# Designing a nanobody against a FlgN family protein

Our target is a FlgN family protein, possibly one domain of it: MNNLLTTLDKMQEVLSSLREVMNEEQQQLASGLINGNLLQRITEDKSALLSTLNYLDEMRRTTEQSVGTQAPYRGNSDMARRWTAIQKHTCQLRDANTHNGLLLQQQMRFTNDALSVLKPHQTQAFYGPDGLGKGQSTLSRKG

Our starting binder is this nanobody: QVQLQESGGGLVQPGGSLRLSCAASGTPVSRIILGWYRQAPGKERELVASILKSGSTIYAESVEGRFTISRDNVKNTLYLQMNSLKPEDTAMYYCRDEGRGSWGQGTQVTVSS

Modelled complex:
Amino acid sequence: MNNLLTTLDKMQEVLSSLREVMNEEQQQLASGLINGNLLQRITEDKSALLSTLNYLDEMRRTTEQSVGTQAPYRGNSDMARRWTAIQKHTCQLRDANTHNGLLLQQQMRFTNDALSVLKPHQTQAFYGPDGLGKGQSTLSRKG
Amino acid sequence: QVQLQESGGGLVQPGGSLRLSCAASGTPVSRIILGWYRQAPGKERELVASILKSGSTIYAESVEGRFTISRDNVKNTLYLQMNSLKPEDTAMYYCRDEGRGSWGQGTQVTVSS
């Protein structure tokens, strides 16, 4: 029983840390500036925190089976409150991750477009000015 | 590039203690999430303990109360203090950078009965 409460508290700690990392990510992506080293560190931090959360969730499920209880812990208000908070924060973080993913995709598209104009090894002309490569031959072989 | 070097393993009798060290280079240990893992013969590698950037610690249930993970930011080193060792703690112990997924070479701990 104490192990289950401790696990739920550790899950909340990890979620709080993950929220901080995702807030930093959002600020960087919204600034319109690409800092590759910082985004790499953020990606590593998110991966580590998500792995830790998954481990704690597995511990929670194993401990539930051992002590004969299960989420949402009806009849135990201390655990039920913790579980409700965990679910709320997880949902908020999932939404934030989706939002940041869209911001990152936009930043990656902008960077790729900018780099397609200048390739260090490529000496032949691109097919057109909009960066689509083959599709700039959207030059229109209408057919 | 983070590089990790474990040391401190050895042969110990049941009930004994060992302290494992993981020297890190390439980044301050306070800026990354680090963990200790172990792999017993014929088993999959499993998490033993992890330490968050905040200093908060997480332990596998099998080692809770016996093992203590810590770090020294001046020496840039991660530690695992292992007390009350049991034969089932026999394994190769690895330090891991959790974000990058990179591993050290490992250090063998053998608890001989």

Numbering runs sequentially along each chain, without an antibody scheme. All the structures and binding changes we discuss are computational predictions, not experimental observations.

The site is helical. On the target, Ala48, Leu49, Tyr55 and Leu56 offer a nonpolar surface, flanked by Lys10, Glu13, Arg41, Glu44 and Asp45. The nanobody rests Ile33 on Ala48 and Leu49, Glu98 on Ala48, Ile58 on Tyr55 and Leu56, and framework Leu47 on Tyr55. Its Lys53 and Arg100 form salt bridges with Asp45 and Glu44, respectively. Its Ser56 hydrogen-bonds to Lys10 and Glu13, and Thr57 makes a backbone hydrogen bond to Lys10.

Every mutation is in the nanobody, and each candidate is built from and compared with the baseline, our best design so far.

## 1. Positions 28 and 32

Where we change proline 28 to threonine and isoleucine 32 to leucine, predicted affinity climbs. Both lie in CDR1. Ile32 only grazes the target's Arg41, and neither new residue holds a steady contact. Elsewhere, the binder's Ile58 gains packing against the target's Thr52, so the benefit may be indirect, through loop shape. This becomes the baseline.

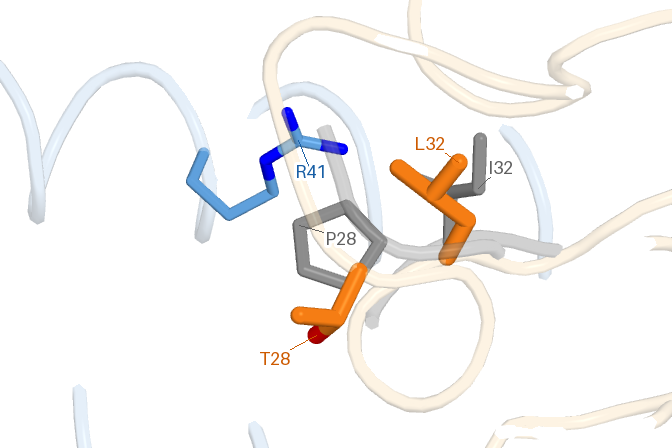
Proline 28 to threonine and isoleucine 32 to leucine, with old side chains gray, new ones orange and the target's Arg41 blue. Each close-up shows one of several predicted models, with close polar atoms joined by dashes; the text counts only contacts that most of the models share.

## 2. Positions 99 and 100

Predicted binding after changing glycine 99 to alanine and arginine 100 to histidine is far weaker. In the baseline's CDR3, Gly99 brushes the target's Glu44 and Ala48, while Arg100 pairs with Glu44. Histidine is shorter and mostly uncharged, so it is a poor substitute in a salt bridge. The candidate has no reliable docking position, however, so we cannot inspect its contacts.

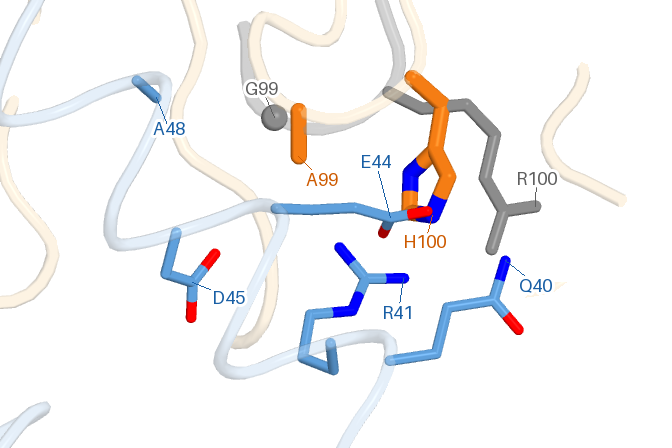
Glycine 99 to alanine and arginine 100 to histidine, overlaid on the baseline near the target's Glu44 and Ala48.

## 3. Positions 33 and 58

Next come isoleucine 33 to valine and isoleucine 58 to lysine, and the predicted effect is strongly unfavorable. No dependable complex emerges. Valine shortens a side chain that meets the target's Asp45, Ala48 and Leu49. Lysine brings a charge to CDR2 where isoleucine lies against the target's Thr52, Tyr55 and Leu56, and burying it there would probably be costly.

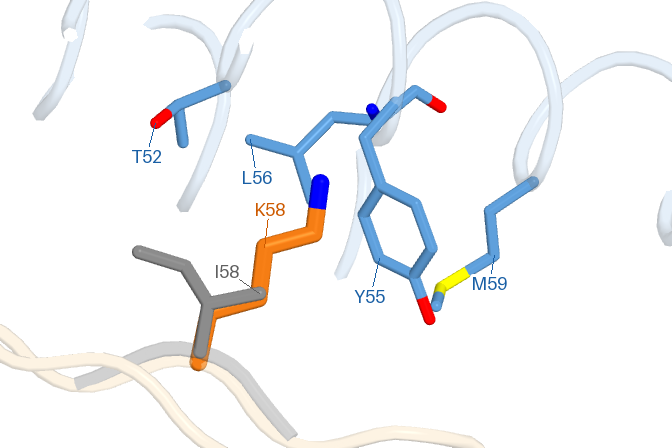
Isoleucine 58 to lysine, overlaid on the baseline beside the target's Thr52, Tyr55 and Leu56.

## 4. Positions 99 and 100

With glycine 99 to tyrosine and arginine 100 to histidine, the model gives us a badly compromised binder. Its placement is uncertain. We again give up the arginine that pairs with the target's Glu44, and now add a large ring where glycine sits close to the helix. Either could be responsible.

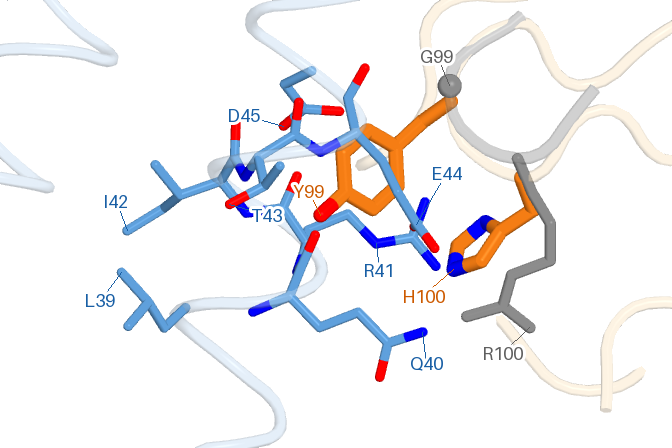
Glycine 99 to tyrosine and arginine 100 to histidine, overlaid on the baseline near the target's Arg41, Glu44 and Asp45.

## 5. Positions 56 and 100

When we take serine 56 to leucine and arginine 100 to isoleucine, computed affinity decreases sharply. The model cannot settle on a complex. Neither hydrocarbon side chain can reproduce the polar contact it replaces: Ser56's hydrogen bond to the target's Glu13, or Arg100's salt bridge to Glu44. This pair alone cannot tell us which matters.

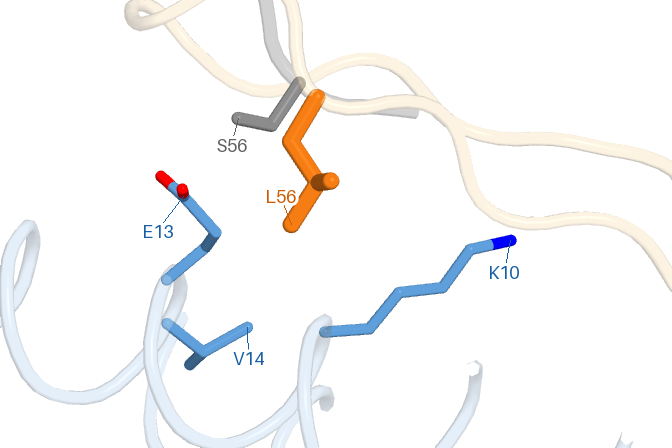
Serine 56 to leucine, beside the target's Lys10, Glu13 and Val14.

## 6. Positions 56 and 98

Where we change serine 56 to leucine and glutamate 98 to methionine, predicted affinity rises. Leu56 trades the hydrogen bond for packing against the target's Lys10 and Glu13, whose side chains have nonpolar stems. Met98 lightly contacts the target's Ala48, Ser51 and Thr52, and removing a charge beside Ala48 may help.

We carry both forward as the baseline, without knowing their separate contributions. Leu56 can evidently be accommodated, which casts suspicion on Ile100 in candidate 5.

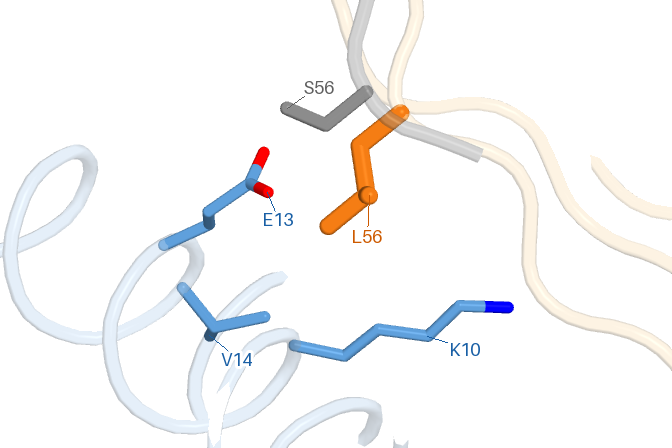
Serine 56 to leucine, with the target's Lys10, Glu13 and Val14.

## 7. Positions 33 and 100

Predicted binding after changing isoleucine 33 to valine and arginine 100 to serine is about the same. Val33 keeps the target's Ala48 but loses Leu49. Ser100 gives up the salt bridge and only skims Glu44, yet it also removes a positive charge near the target's Arg41, which may compensate. The binder's Asp97 now sits near the like-charged Glu44.

The baseline stays. That salt bridge appears dispensable here, and lysine looks the likelier problem in candidate 3.

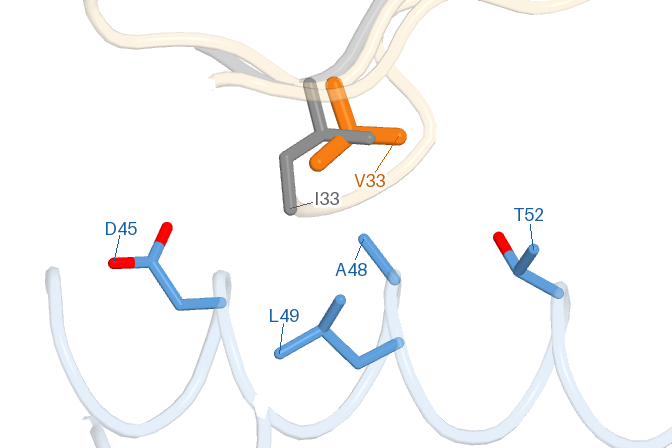
Isoleucine 33 to valine, near the target's Asp45, Ala48 and Leu49.

## 8. Positions 33 and 99

For isoleucine 33 to tryptophan with glycine 99 to glutamine, the computed effect is very unfavorable. We get no trustworthy arrangement of the two proteins. Ile33 meets the target's Ala48 and Leu49, and Gly99 skirts Glu44, Ser47 and Ala48. Enlarging both residues plausibly crowds the same stretch of helix.

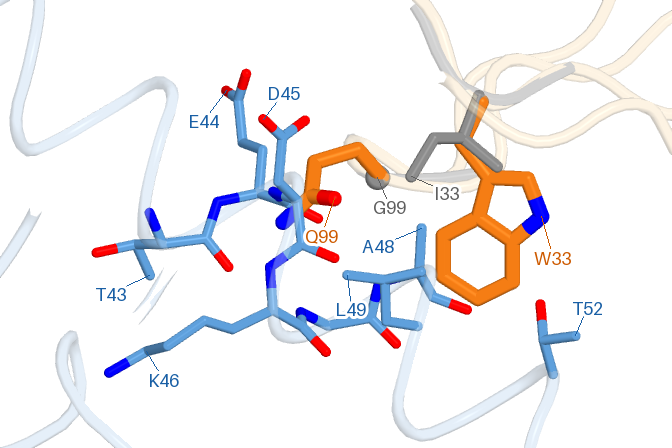
Isoleucine 33 to tryptophan and glycine 99 to glutamine, overlaid on the baseline around the target's Glu44, Ala48 and Leu49.

## 9. Positions 99 and 100

The candidate with glycine 99 to alanine and arginine 100 to serine is predicted to be a poorer binder. Ala99 presses against the target's Glu44, where glycine made only glancing contact, and Ser100 again loses the salt bridge. Since candidate 7 tolerates that serine, alanine is the suspect, although the backgrounds also differ at position 33. Even a methyl group may disturb the loop's fit.

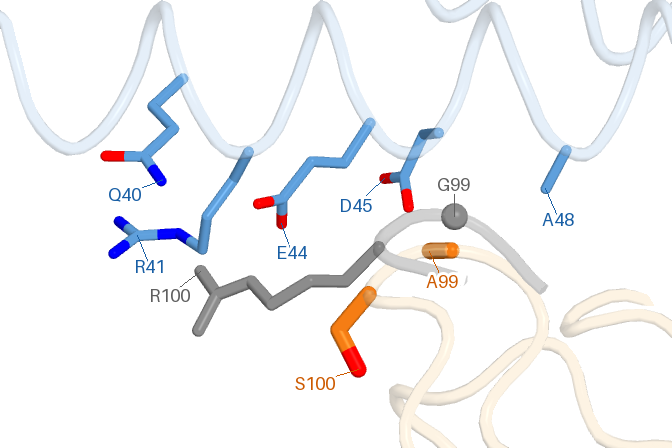
Glycine 99 to alanine and arginine 100 to serine, near the target's Arg41, Glu44 and Ala48.

## 10. Positions 57 and 101

With threonine 57 to glutamate and glycine 101 to threonine, modelled affinity increases. Glu57 keeps the backbone hydrogen bond to the target's Lys10, and position 101 has no stable contact before or after. The differences appear elsewhere. The binder's Asp97 gains a salt bridge to the target's Arg41, although like charges also approach: Asp97 to Glu44, and the binder's Lys53 to Arg41.

The new bridge may outweigh those repulsions, but we cannot assign it to either mutation. Both enter the baseline.

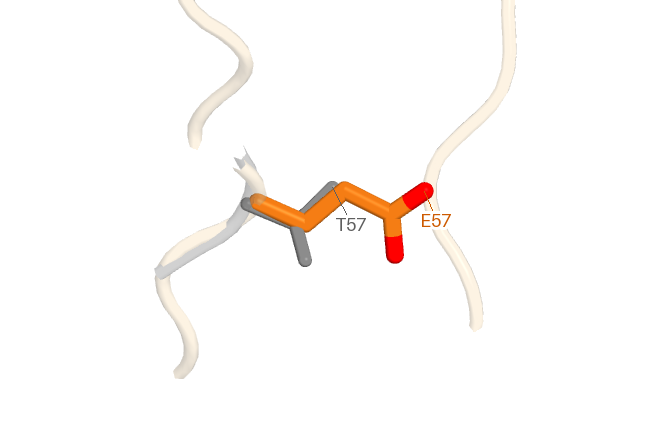
Threonine 57 to glutamate, with no target residue close enough to be drawn.

## 11. Positions 98 and 99

Where we change methionine 98 to phenylalanine and glycine 99 to phenylalanine, predicted affinity plunges. The model finds no convincing fit. Flexible Met98 lies against the target's Ala48, with Gly99 alongside, and neighboring rigid rings may simply need more room than this surface allows.

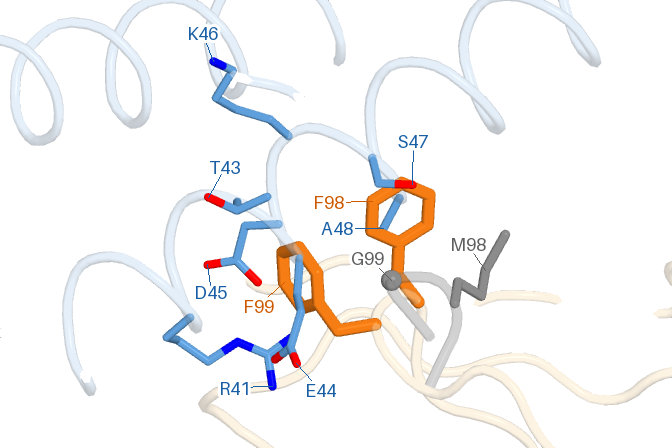
Methionine 98 and glycine 99 each to phenylalanine, overlaid on the baseline near the target's Glu44, Ser47 and Ala48.

## 12. Positions 98 and 99

Expected binding after changing methionine 98 to histidine and glycine 99 to alanine is much weaker. The docking is again unresolved. Histidine puts a polar ring where methionine meets the target's Ala48, and alanine is already under suspicion from candidate 9. Both could contribute.

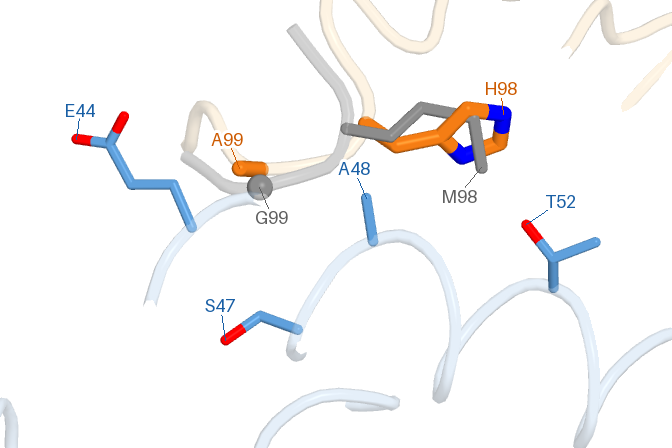
Methionine 98 to histidine and glycine 99 to alanine, beside the target's Glu44, Ser47 and Ala48.

## 13. Positions 33 and 56

Now take isoleucine 33 to tyrosine and leucine 56 to phenylalanine: the predicted effect is heavily unfavorable. Each ring keeps its predecessor's target partners, Asp45, Ala48 and Leu49 for Tyr33, and Lys10 and Glu13 for Phe56. But the whole nanobody shifts. Its Leu52 loses the target's Leu49, its Glu57 loses the backbone hydrogen bond to Lys10, and its Lys53 leaves Arg41. The extra bulk seems to preserve local contacts at the expense of the overall fit.

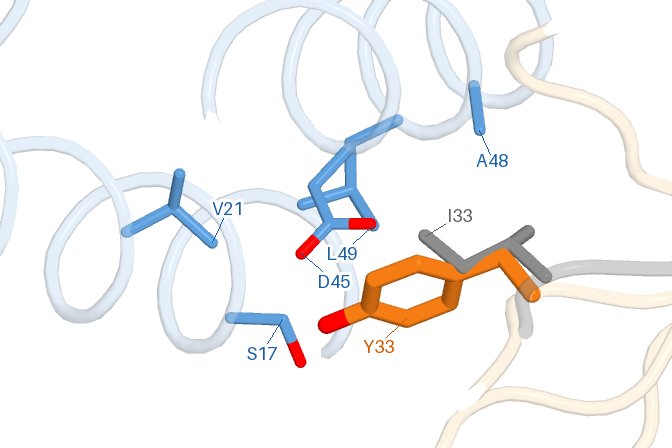
Isoleucine 33 to tyrosine, with the target's Asp45, Ala48 and Leu49.

## 14. Positions 58 and 99

With isoleucine 58 to tyrosine and glycine 99 to asparagine, the model yields a far poorer binder. It cannot be placed with confidence. Tyrosine may be too large for Ile58's seat on the target's Tyr55 and Leu56, but asparagine also fills the space beside Glu44 and Ala48, so the cause is ambiguous.

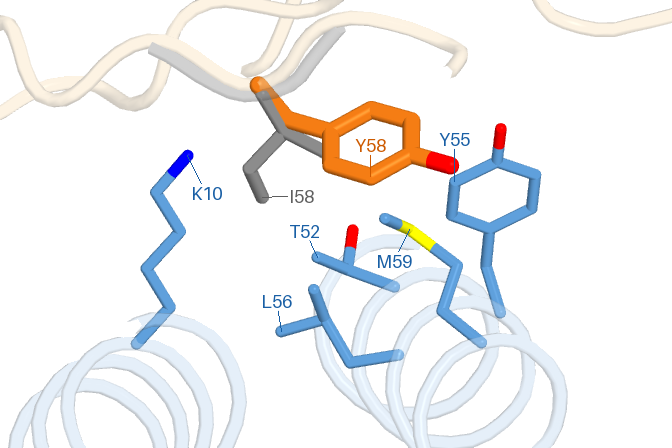
Isoleucine 58 to tyrosine, overlaid on the baseline beside the target's Tyr55 and Leu56.

## 15. Positions 53 and 58

When we take lysine 53 to glutamine and isoleucine 58 to phenylalanine, computed affinity falls steeply. No clear binding mode remains. Glutamine removes a like charge near the target's Arg41 but cannot form the salt bridge to Asp45. Phenylalanine keeps position 58 nonpolar, so any harm it does against the target's Tyr55 and Leu56 probably comes from shape.

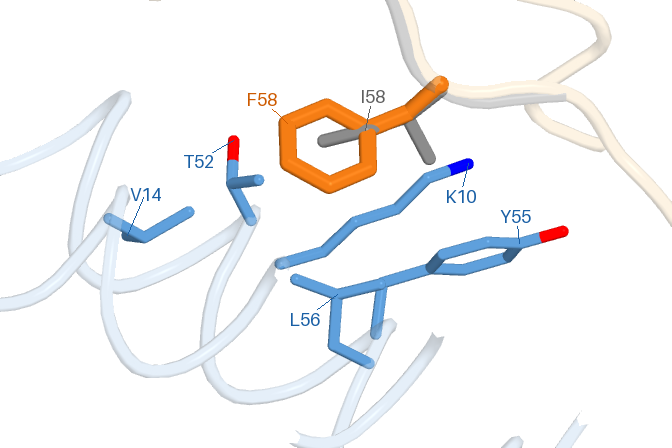
Isoleucine 58 to phenylalanine, overlaid on the baseline near the target's Thr52, Tyr55 and Leu56.

## 16. Positions 98 and 99

Where we change methionine 98 to phenylalanine and glycine 99 to lysine, predicted affinity drops a long way. Lysine might seem a natural partner for the target's Glu44, yet no credible complex appears. As in candidate 11, a ring beside Ala48 and a long side chain in place of glycine may overcrowd CDR3.

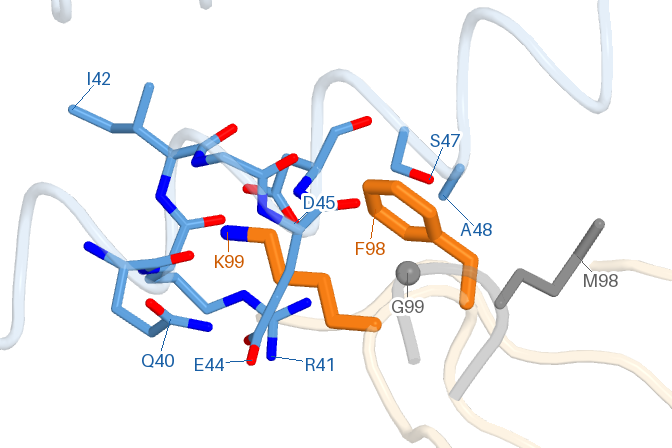
Methionine 98 to phenylalanine and glycine 99 to lysine, overlaid on the baseline near the target's Glu44, Asp45 and Ala48.

## What this target wants

Our best design is candidate 10: QVQLQESGGGLVQPGGSLRLSCAASGTTVSRLILGWYRQAPGKERELVASILKSGLEIYAESVEGRFTISRDNVKNTLYLQMNSLKPEDTAMYYCRDMGRTSWGQGTQVTVSS

It carries Thr28, Leu32, Leu56, Glu57, Met98 and Thr101. Its interface is modelled with confidence, and its predicted binding is far better than that of the starting nanobody.

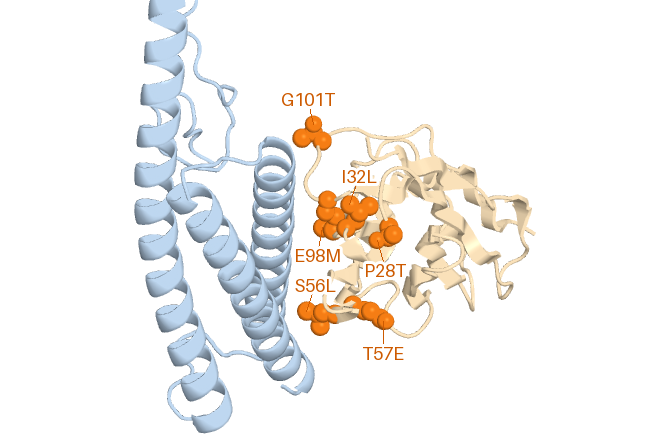
The final complex, with the target pale blue, the binder pale orange and side chains that differ from the start as orange spheres.

The predictions favor medium-sized aliphatic side chains at the center. The binder's Ile33 and Met98 cover the target's Ala48, Leu52 meets Val14 and Leu49, and Ile58 and Leu47 meet Tyr55. The binder's Leu56 lies along the target's Lys10 and Glu13, while position 57 supplies a backbone hydrogen bond to Lys10.

Around that center, the favored design matches charges: binder Lys53 to target Asp45, Asp97 to Arg41, and Arg100 to Glu44. The last is negotiable, since serine is tolerated alongside Val33, though candidates with histidine or isoleucine there fare badly.

Because the mutations come in pairs, blame for any single one remains an inference. Still, the predictions favor keeping glycine at binder position 99, where every replacement belongs to a poorer candidate. They also argue against a charge at 58 and against aromatic rings at 33, 56, 58 and 98.